The target is a bacterial DUF4440 domain-containing protein.

Target sequence: MPKGRIRRWYTALALALAGCAGAPTPDAPFEETLAAHIQAIQNRDLAALEATITADDELVLIFPGGQRTTTREEYLAFHREWFASDTWTMSFERVGVIEGRDFAVAMVRTLYEDVQDGVPVQSRSWLTLTFRNENGRWALFHDQNTRIP

Starting minibinder sequence: MTVRERLRRELAQIYLIGQRPGLTQDQIDKIMVAKLQRIASEALEAGDDEEFIEKLQRKAEAYARRHPGATDEEILRALIKPFKRALMGEMAA

The predicted pose of the binder on its target:
């Protein structure tokens, strides 16, 4: 009876394909990780920020002027320097989220306000944040900034 | 740390951190001018890093001679340009 051998072959193949079904469900909903990321920036909390970014060496940050960094270490070094300044505030308005199984993209509008040596400045931007599911953890790996004139 | 080094660090900081929120070049320049004024005034009063302060004064005077009628702000903006060029070269590398 050849049907039994064919069933076993298909069953083994199906199990192999199921075993490649992707990363486990994230420990926290994407909304919670996104909020933690934003709050870390608002609080100038580098350790909290680090908890929401990729563990991989590659992390892309693109500034409004077109400069970019490509590593996790560069990302942390920039934020370490930025968070050492305590005169600024930043507010965030989430305007859109596209969430899939393994990736999520947030579109955020920002308002930056600062006073440096008595000089007040203000800036608005689009912030597009791309996260992936790293073995059960949402983690930022691409950060795009666009200035709003 | 010398006055020159302190000035470079403070100008580099605002140039760098101003990139993330997308401050305009004019906004960054205004802050840099204010930082230059404060640091140079403090150094002059303290007699600190006199060679560097004299160099800044000579550059300011040369610019004023080339541009009659220039305001203090225009002169100070000219003084920060070499620091900005150096910073831009470092970030582009």

None of these binders has been made or tested, and every structure and binding effect here is a prediction.

The first trial substitutes R38N in the binder's second helix, where R38 forms a salt bridge with the target's D117. Does binding go up, go down or stay flat?

Prediction: Down, and sharply. The model finds no reliable way to seat the variant. Asparagine is short and neutral, so it probably cannot replace arginine's pairing with the aspartate. The starting sequence remains the working design.

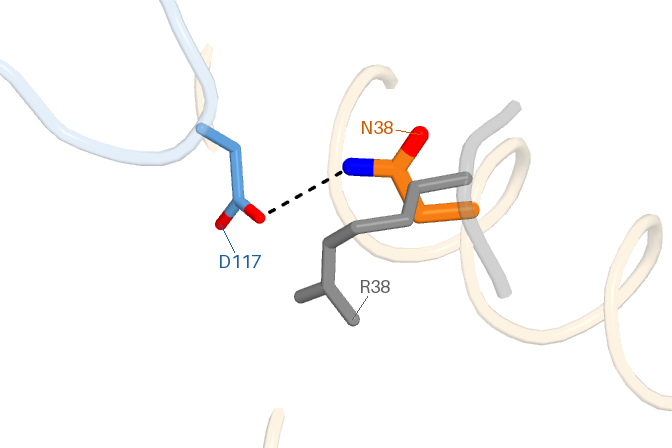
R38N beside the target's D117, with the old side chain in gray, the new one in orange and target residues in blue. Only one of the repeated predictions is pictured each time, with dashes for its possible hydrogen bonds; the text follows the consensus of the predictions, so the two can differ.

One helical turn away, the binder's K35 also forms a salt bridge with the target's D117 and hydrogen-bonds to its Q116. Does K35H bring stronger binding?

Prediction: No, binding weakens greatly, again without a trustworthy pose. Histidine is shorter than lysine and mostly uncharged at neutral pH, which suggests that this position also needs reach and positive charge. K35 stays.

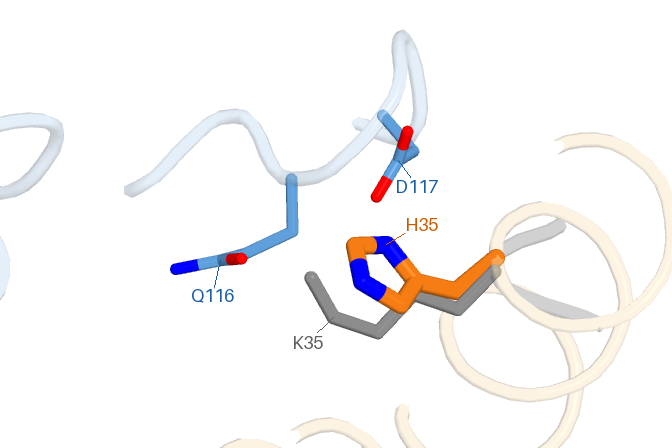
K35H laid onto the earlier design's pose, with the target's Q116 and D117.

At the end of the binder's first helix, P21 rests on the target's Y112 and makes a backbone hydrogen bond with S123. What does P21N do to the strength of the complex?

Prediction: It strengthens it. N21 keeps those contacts and adds the target's W82. Elsewhere, binder L23 meets target Q122, and binder E10 no longer sits close to the like-charged D117, although I14 and L16 lose their packing on the target's Q116 and F78. Removing proline's rigid ring may let the helix end settle more comfortably. P21N joins the working design.

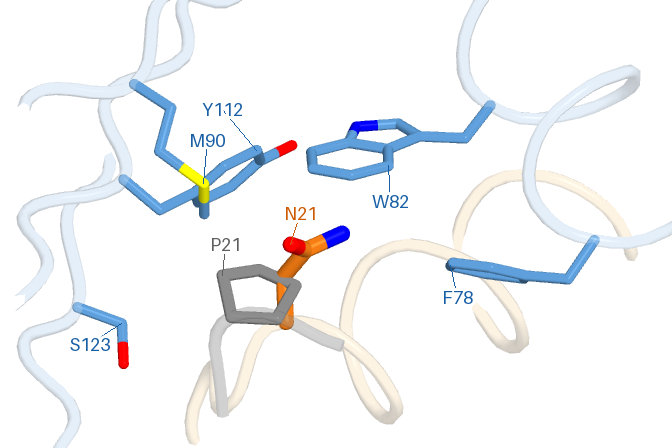
P21N among the target's F78, W82, M90, Y112 and S123.

Next door, the binder's R20 lies against the target's aromatic F63 and F78. Is binding up, down or flat after R20L?

Prediction: Far down. Leucine still touches both rings, and even adds packing on the target's Q67 and a backbone hydrogen bond with G65, so the contacts alone do not explain the loss. Arginine's charge may matter: it can interact favorably with aromatic rings, and in the starting model it paired with the target's D143. The substitution is dropped.

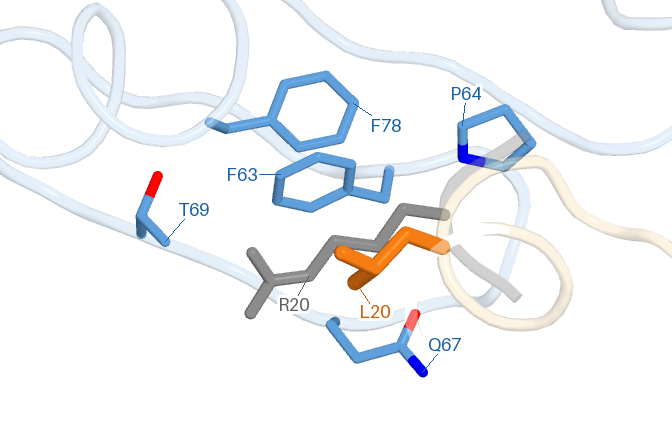
R20L with the target's F63, P64, Q67, T69 and F78.

G22, in the loop after the binder's first helix, hydrogen-bonds through its backbone to the target's S123 and R147. Does this trial's G22M make a tighter binder than the working design?

Prediction: No, a much weaker one. Methionine packs against the target's P64, S125, N145, T146 and R147, but the backbone hydrogen bonds disappear and binder E10 is back near D117. Glycine probably allows a close approach or a backbone shape that a side chain disrupts, so it stays.

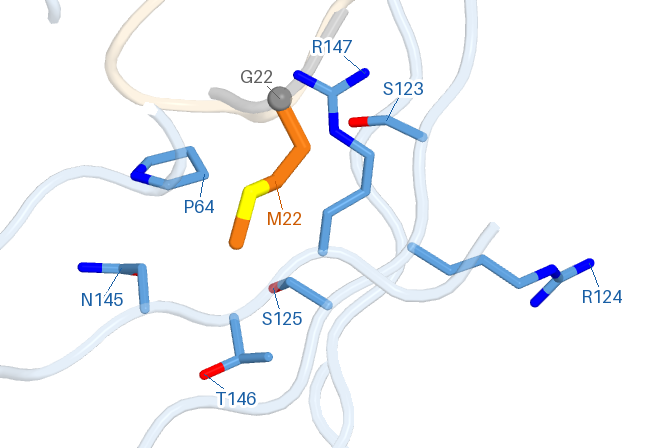
G22M with the target's P64, S123 to S125 and N145 to R147.

The binder's N21 touches the target's W82 and Y112 and keeps a backbone hydrogen bond with S123. How does N21Y affect the strength of the complex?

Prediction: It weakens it considerably. Locally the tyrosine looks good, adding a hydrogen bond to W82 and packing on M90. However, binder G22 loses its hydrogen bond to target S123, and binder L23 and Q27 both lose hold of target Q122. The bulky, rigid ring seems to fit at its neighbors' expense. N21 is retained.

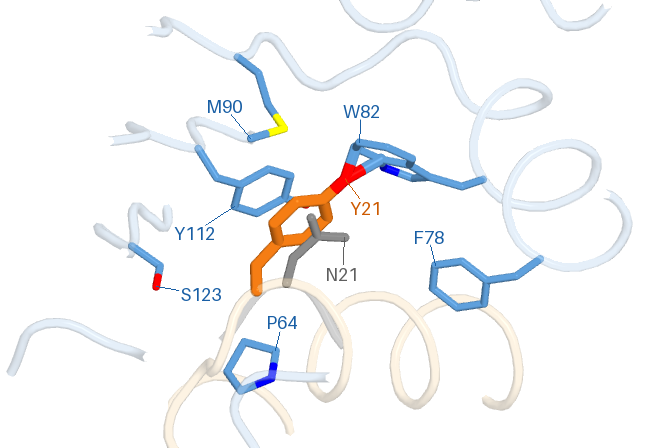
N21Y among the target's P64, F78, W82, M90, Y112 and S123.

Another trial tests G22H, replacing the loop glycine whose backbone bonds to the target's S123 and R147. Up, down or flat for binding?

Prediction: Down by a wide margin, with no dependable bound arrangement. A polar ring fares as poorly as the flexible methionine did, supporting the idea that there is little room for a side chain here. The working design keeps G22.

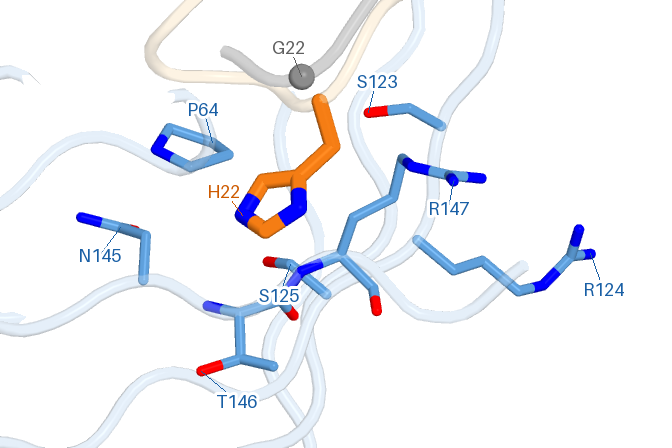
G22H with the target's P64, S123 to S125 and N145 to R147.

In the binder's second helix, Q27 packs on the target's V121 and hydrogen-bonds to the backbone of Q122. Does Q27E improve binding?

Prediction: No, binding falls steeply. Glutamate still touches V121, but the hydrogen bond goes, as does binder L23's contact with Q122. The two side chains have nearly the same shape, yet only glutamine's amide can donate a hydrogen bond to a backbone carbonyl, which is the likely difference. Q27 stays.

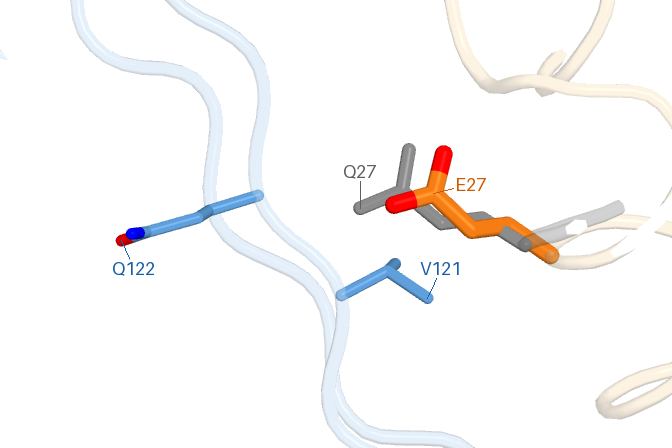
Q27E beside the target's V121 and Q122.

I17, on the binder's first helix, leans on the target's W82. What does I17A do to the strength of the complex?

Prediction: It weakens it, though less than the earlier losses did. Alanine makes no lasting contact with the target, and binder N21 and L23 slip away from W82 and Q122, respectively. Isoleucine's hydrophobic bulk appears to cover the tryptophan and steady nearby contacts, and it is kept.

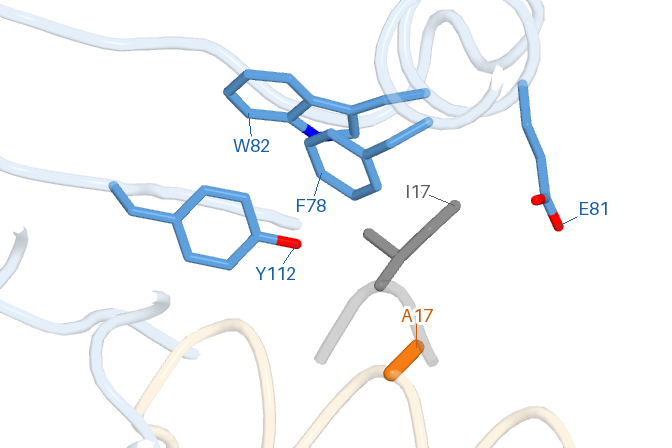
I17A with the target's F78, E81, W82 and Y112.

One trial combines N21Y, Q27Y and K35G. On the target, N21 contacts W82, Y112 and S123, Q27 contacts V121 and Q122, and K35 pairs with D117. Does binding rise, fall or hold level?

Prediction: It falls a long way, and no convincing pose emerges. N21Y was unfavorable alone, Q27Y removes a hydrogen-bonding amide, and K35G removes a charge while putting a flexible glycine in a helix. Any of these could contribute, and none is carried forward.

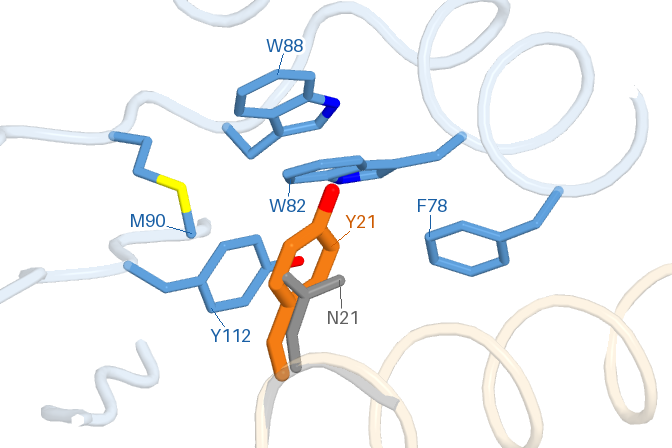
N21Y laid onto the earlier design's pose, with the target's F78, W82, W88, M90 and Y112.

Now take Q13E, L23V and I31M together. Q13, in the first helix, only grazes the target's E81. The loop's L23 packs on Y112, V121 and Q122, and I31, in the second helix, on Q116, V119 and V121. Does this combination bind more strongly than the working design?

Prediction: No, far more weakly, and the model cannot place it with confidence. Q13E sets a negative charge near the target's E81, while the other substitutions reshape hydrophobic contacts around V121. Their effects cannot be separated, and all are discarded.

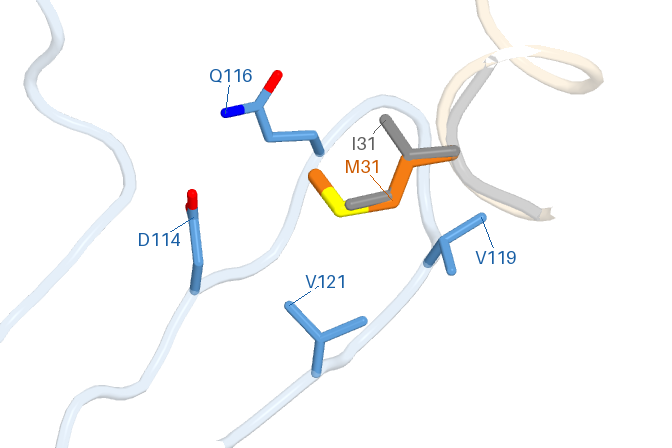
I31M laid onto the earlier design's pose, with the target's D114, Q116, V119 and V121.

L23Y changes just the loop leucine that sits on the target's Y112, V121 and Q122. What happens to the strength of the complex?

Prediction: It drops markedly. Tyrosine keeps Y112 and V121 and trades Q122 for S123. Binder R20 gains a backbone hydrogen bond with target G65, but binder I17 and N21 both lose W82, and N21 also loses Y112. The larger ring may pry the first helix off this aromatic patch. L23 remains.

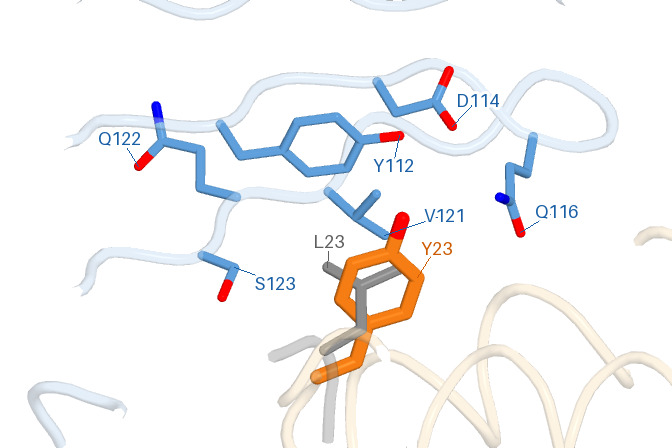
L23Y with the target's Y112, D114, Q116 and V121 to S123.

R20Q puts a neutral, polar residue where the binder's arginine packs on the target's F63 and F78. Is binding up, down or flat?

Prediction: Down substantially. Glutamine touches the same rings, and binder I17 picks up target E81, so the contacts offer no clear explanation. Both leucine and glutamine lack arginine's length and positive charge, which points to those properties as important. R20 stays.

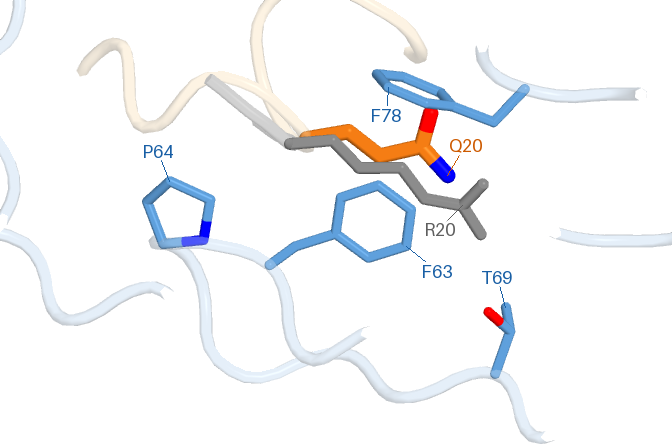
R20Q with the target's F63, P64, T69 and F78.

The binder's I31 nestles against the target's Q116, V119 and V121. Does I31L, on its own, give stronger binding?

Prediction: Yes, stronger binding results. Leucine touches the same residues, so no new partner accounts for the gain. It may fit the valines more snugly, and it generally favors a helix more than isoleucine does. I31L joins P21N in the working design.

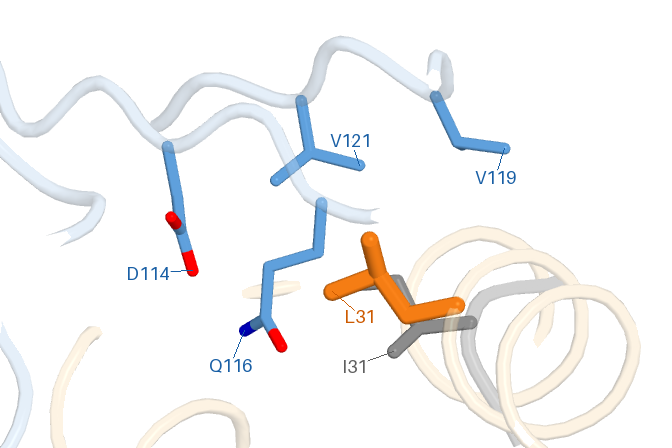
I31L with the target's D114, Q116, V119 and V121.

With L31 in place, R20L comes up again, replacing the arginine that lies on the target's F63 and F78. What does it do to the complex in this setting?

Prediction: It weakens it severely, this time leaving no credible pose. The preference for arginine holds in both backgrounds, suggesting again that hydrophobic contact alone is not enough here. The working design is unchanged.

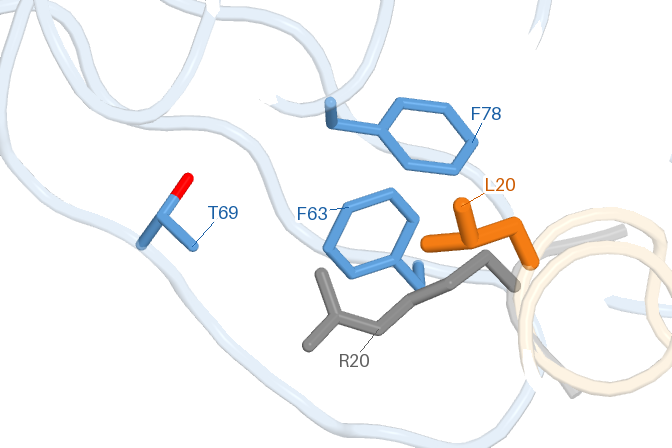
R20L laid onto the earlier design's pose, with the target's F63, T69 and F78.

Q13R, N21M and K35R arrive in a single trial. Q13 just brushes the target's E81 and S85, N21 contacts W82, Y112 and S123, and K35 bonds with Q116 and D117. Does binding go up, go down or stay flat?

Prediction: Up. R13 forms a salt bridge with the target's E81 and a hydrogen bond to its backbone. M21 keeps asparagine's contacts and adds F78, while R35 preserves lysine's interactions. Binder R20 also gains packing on target Q67 and a backbone hydrogen bond with G65. Better charge pairing and a flexible side chain among the aromatic rings are plausible causes, but no single substitution can take the credit. All are carried forward.

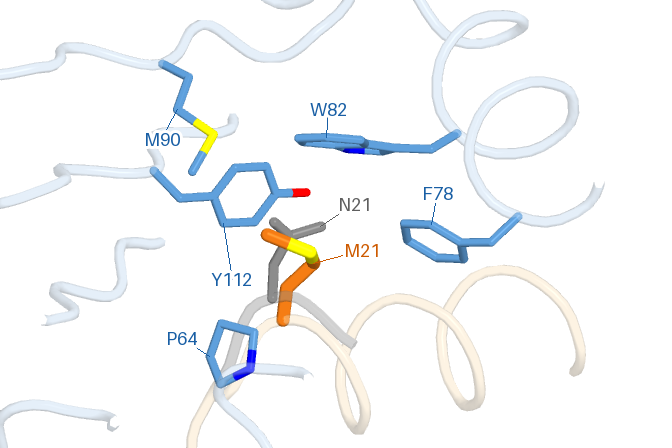
N21M among the target's P64, F78, W82, M90 and Y112.

The best design overall carries Q13R, P21M, I31L and K35R relative to the start. It has a confidently modelled interface and is predicted to bind far better than the starting minibinder.

Final sequence: MTVRERLRRELARIYLIGQRMGLTQDQIDKLMVARLQRIASEALEAGDDEEFIEKLQRKAEAYARRHPGATDEEILRALIKPFKRALMGEMAA

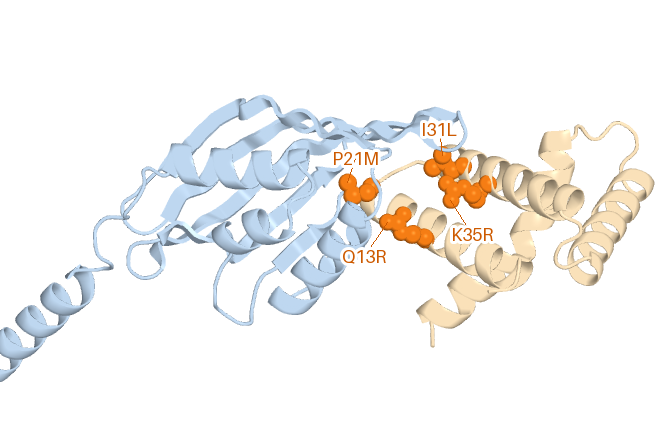
The final complex, with the target in pale blue, the binder in pale orange and side chains that differ from the start as orange spheres.

For this target, the predictions favor a hydrophobic center flanked by long, positively charged side chains. Binder R35 and R38 pair with the target's D117, and R13 with its E81, though R13 and R35 appear only as part of a combination. Position 20 prefers arginine over leucine or glutamine against the target's F63 and F78.

In the center, the predictions favor isoleucine at binder position 17 on the target's W82, leucine at 23 on Y112 and V121, and leucine at 31 on V119 and V121. Position 21 accommodates asparagine or, in the best design, a flexible methionine among the aromatic rings. Glycine at 22 and glutamine at 27 maintain hydrogen bonds with the target strand around Q122 and S123.

The changes to avoid are shorter, neutral residues at 20, 35 or 38, trimming 17 to alanine, tyrosine at 21 or 23, a bulky side chain at 22 and glutamate at 27. In these models, extra local contact tends not to pay when it costs the backbone hydrogen bonds and packing around it.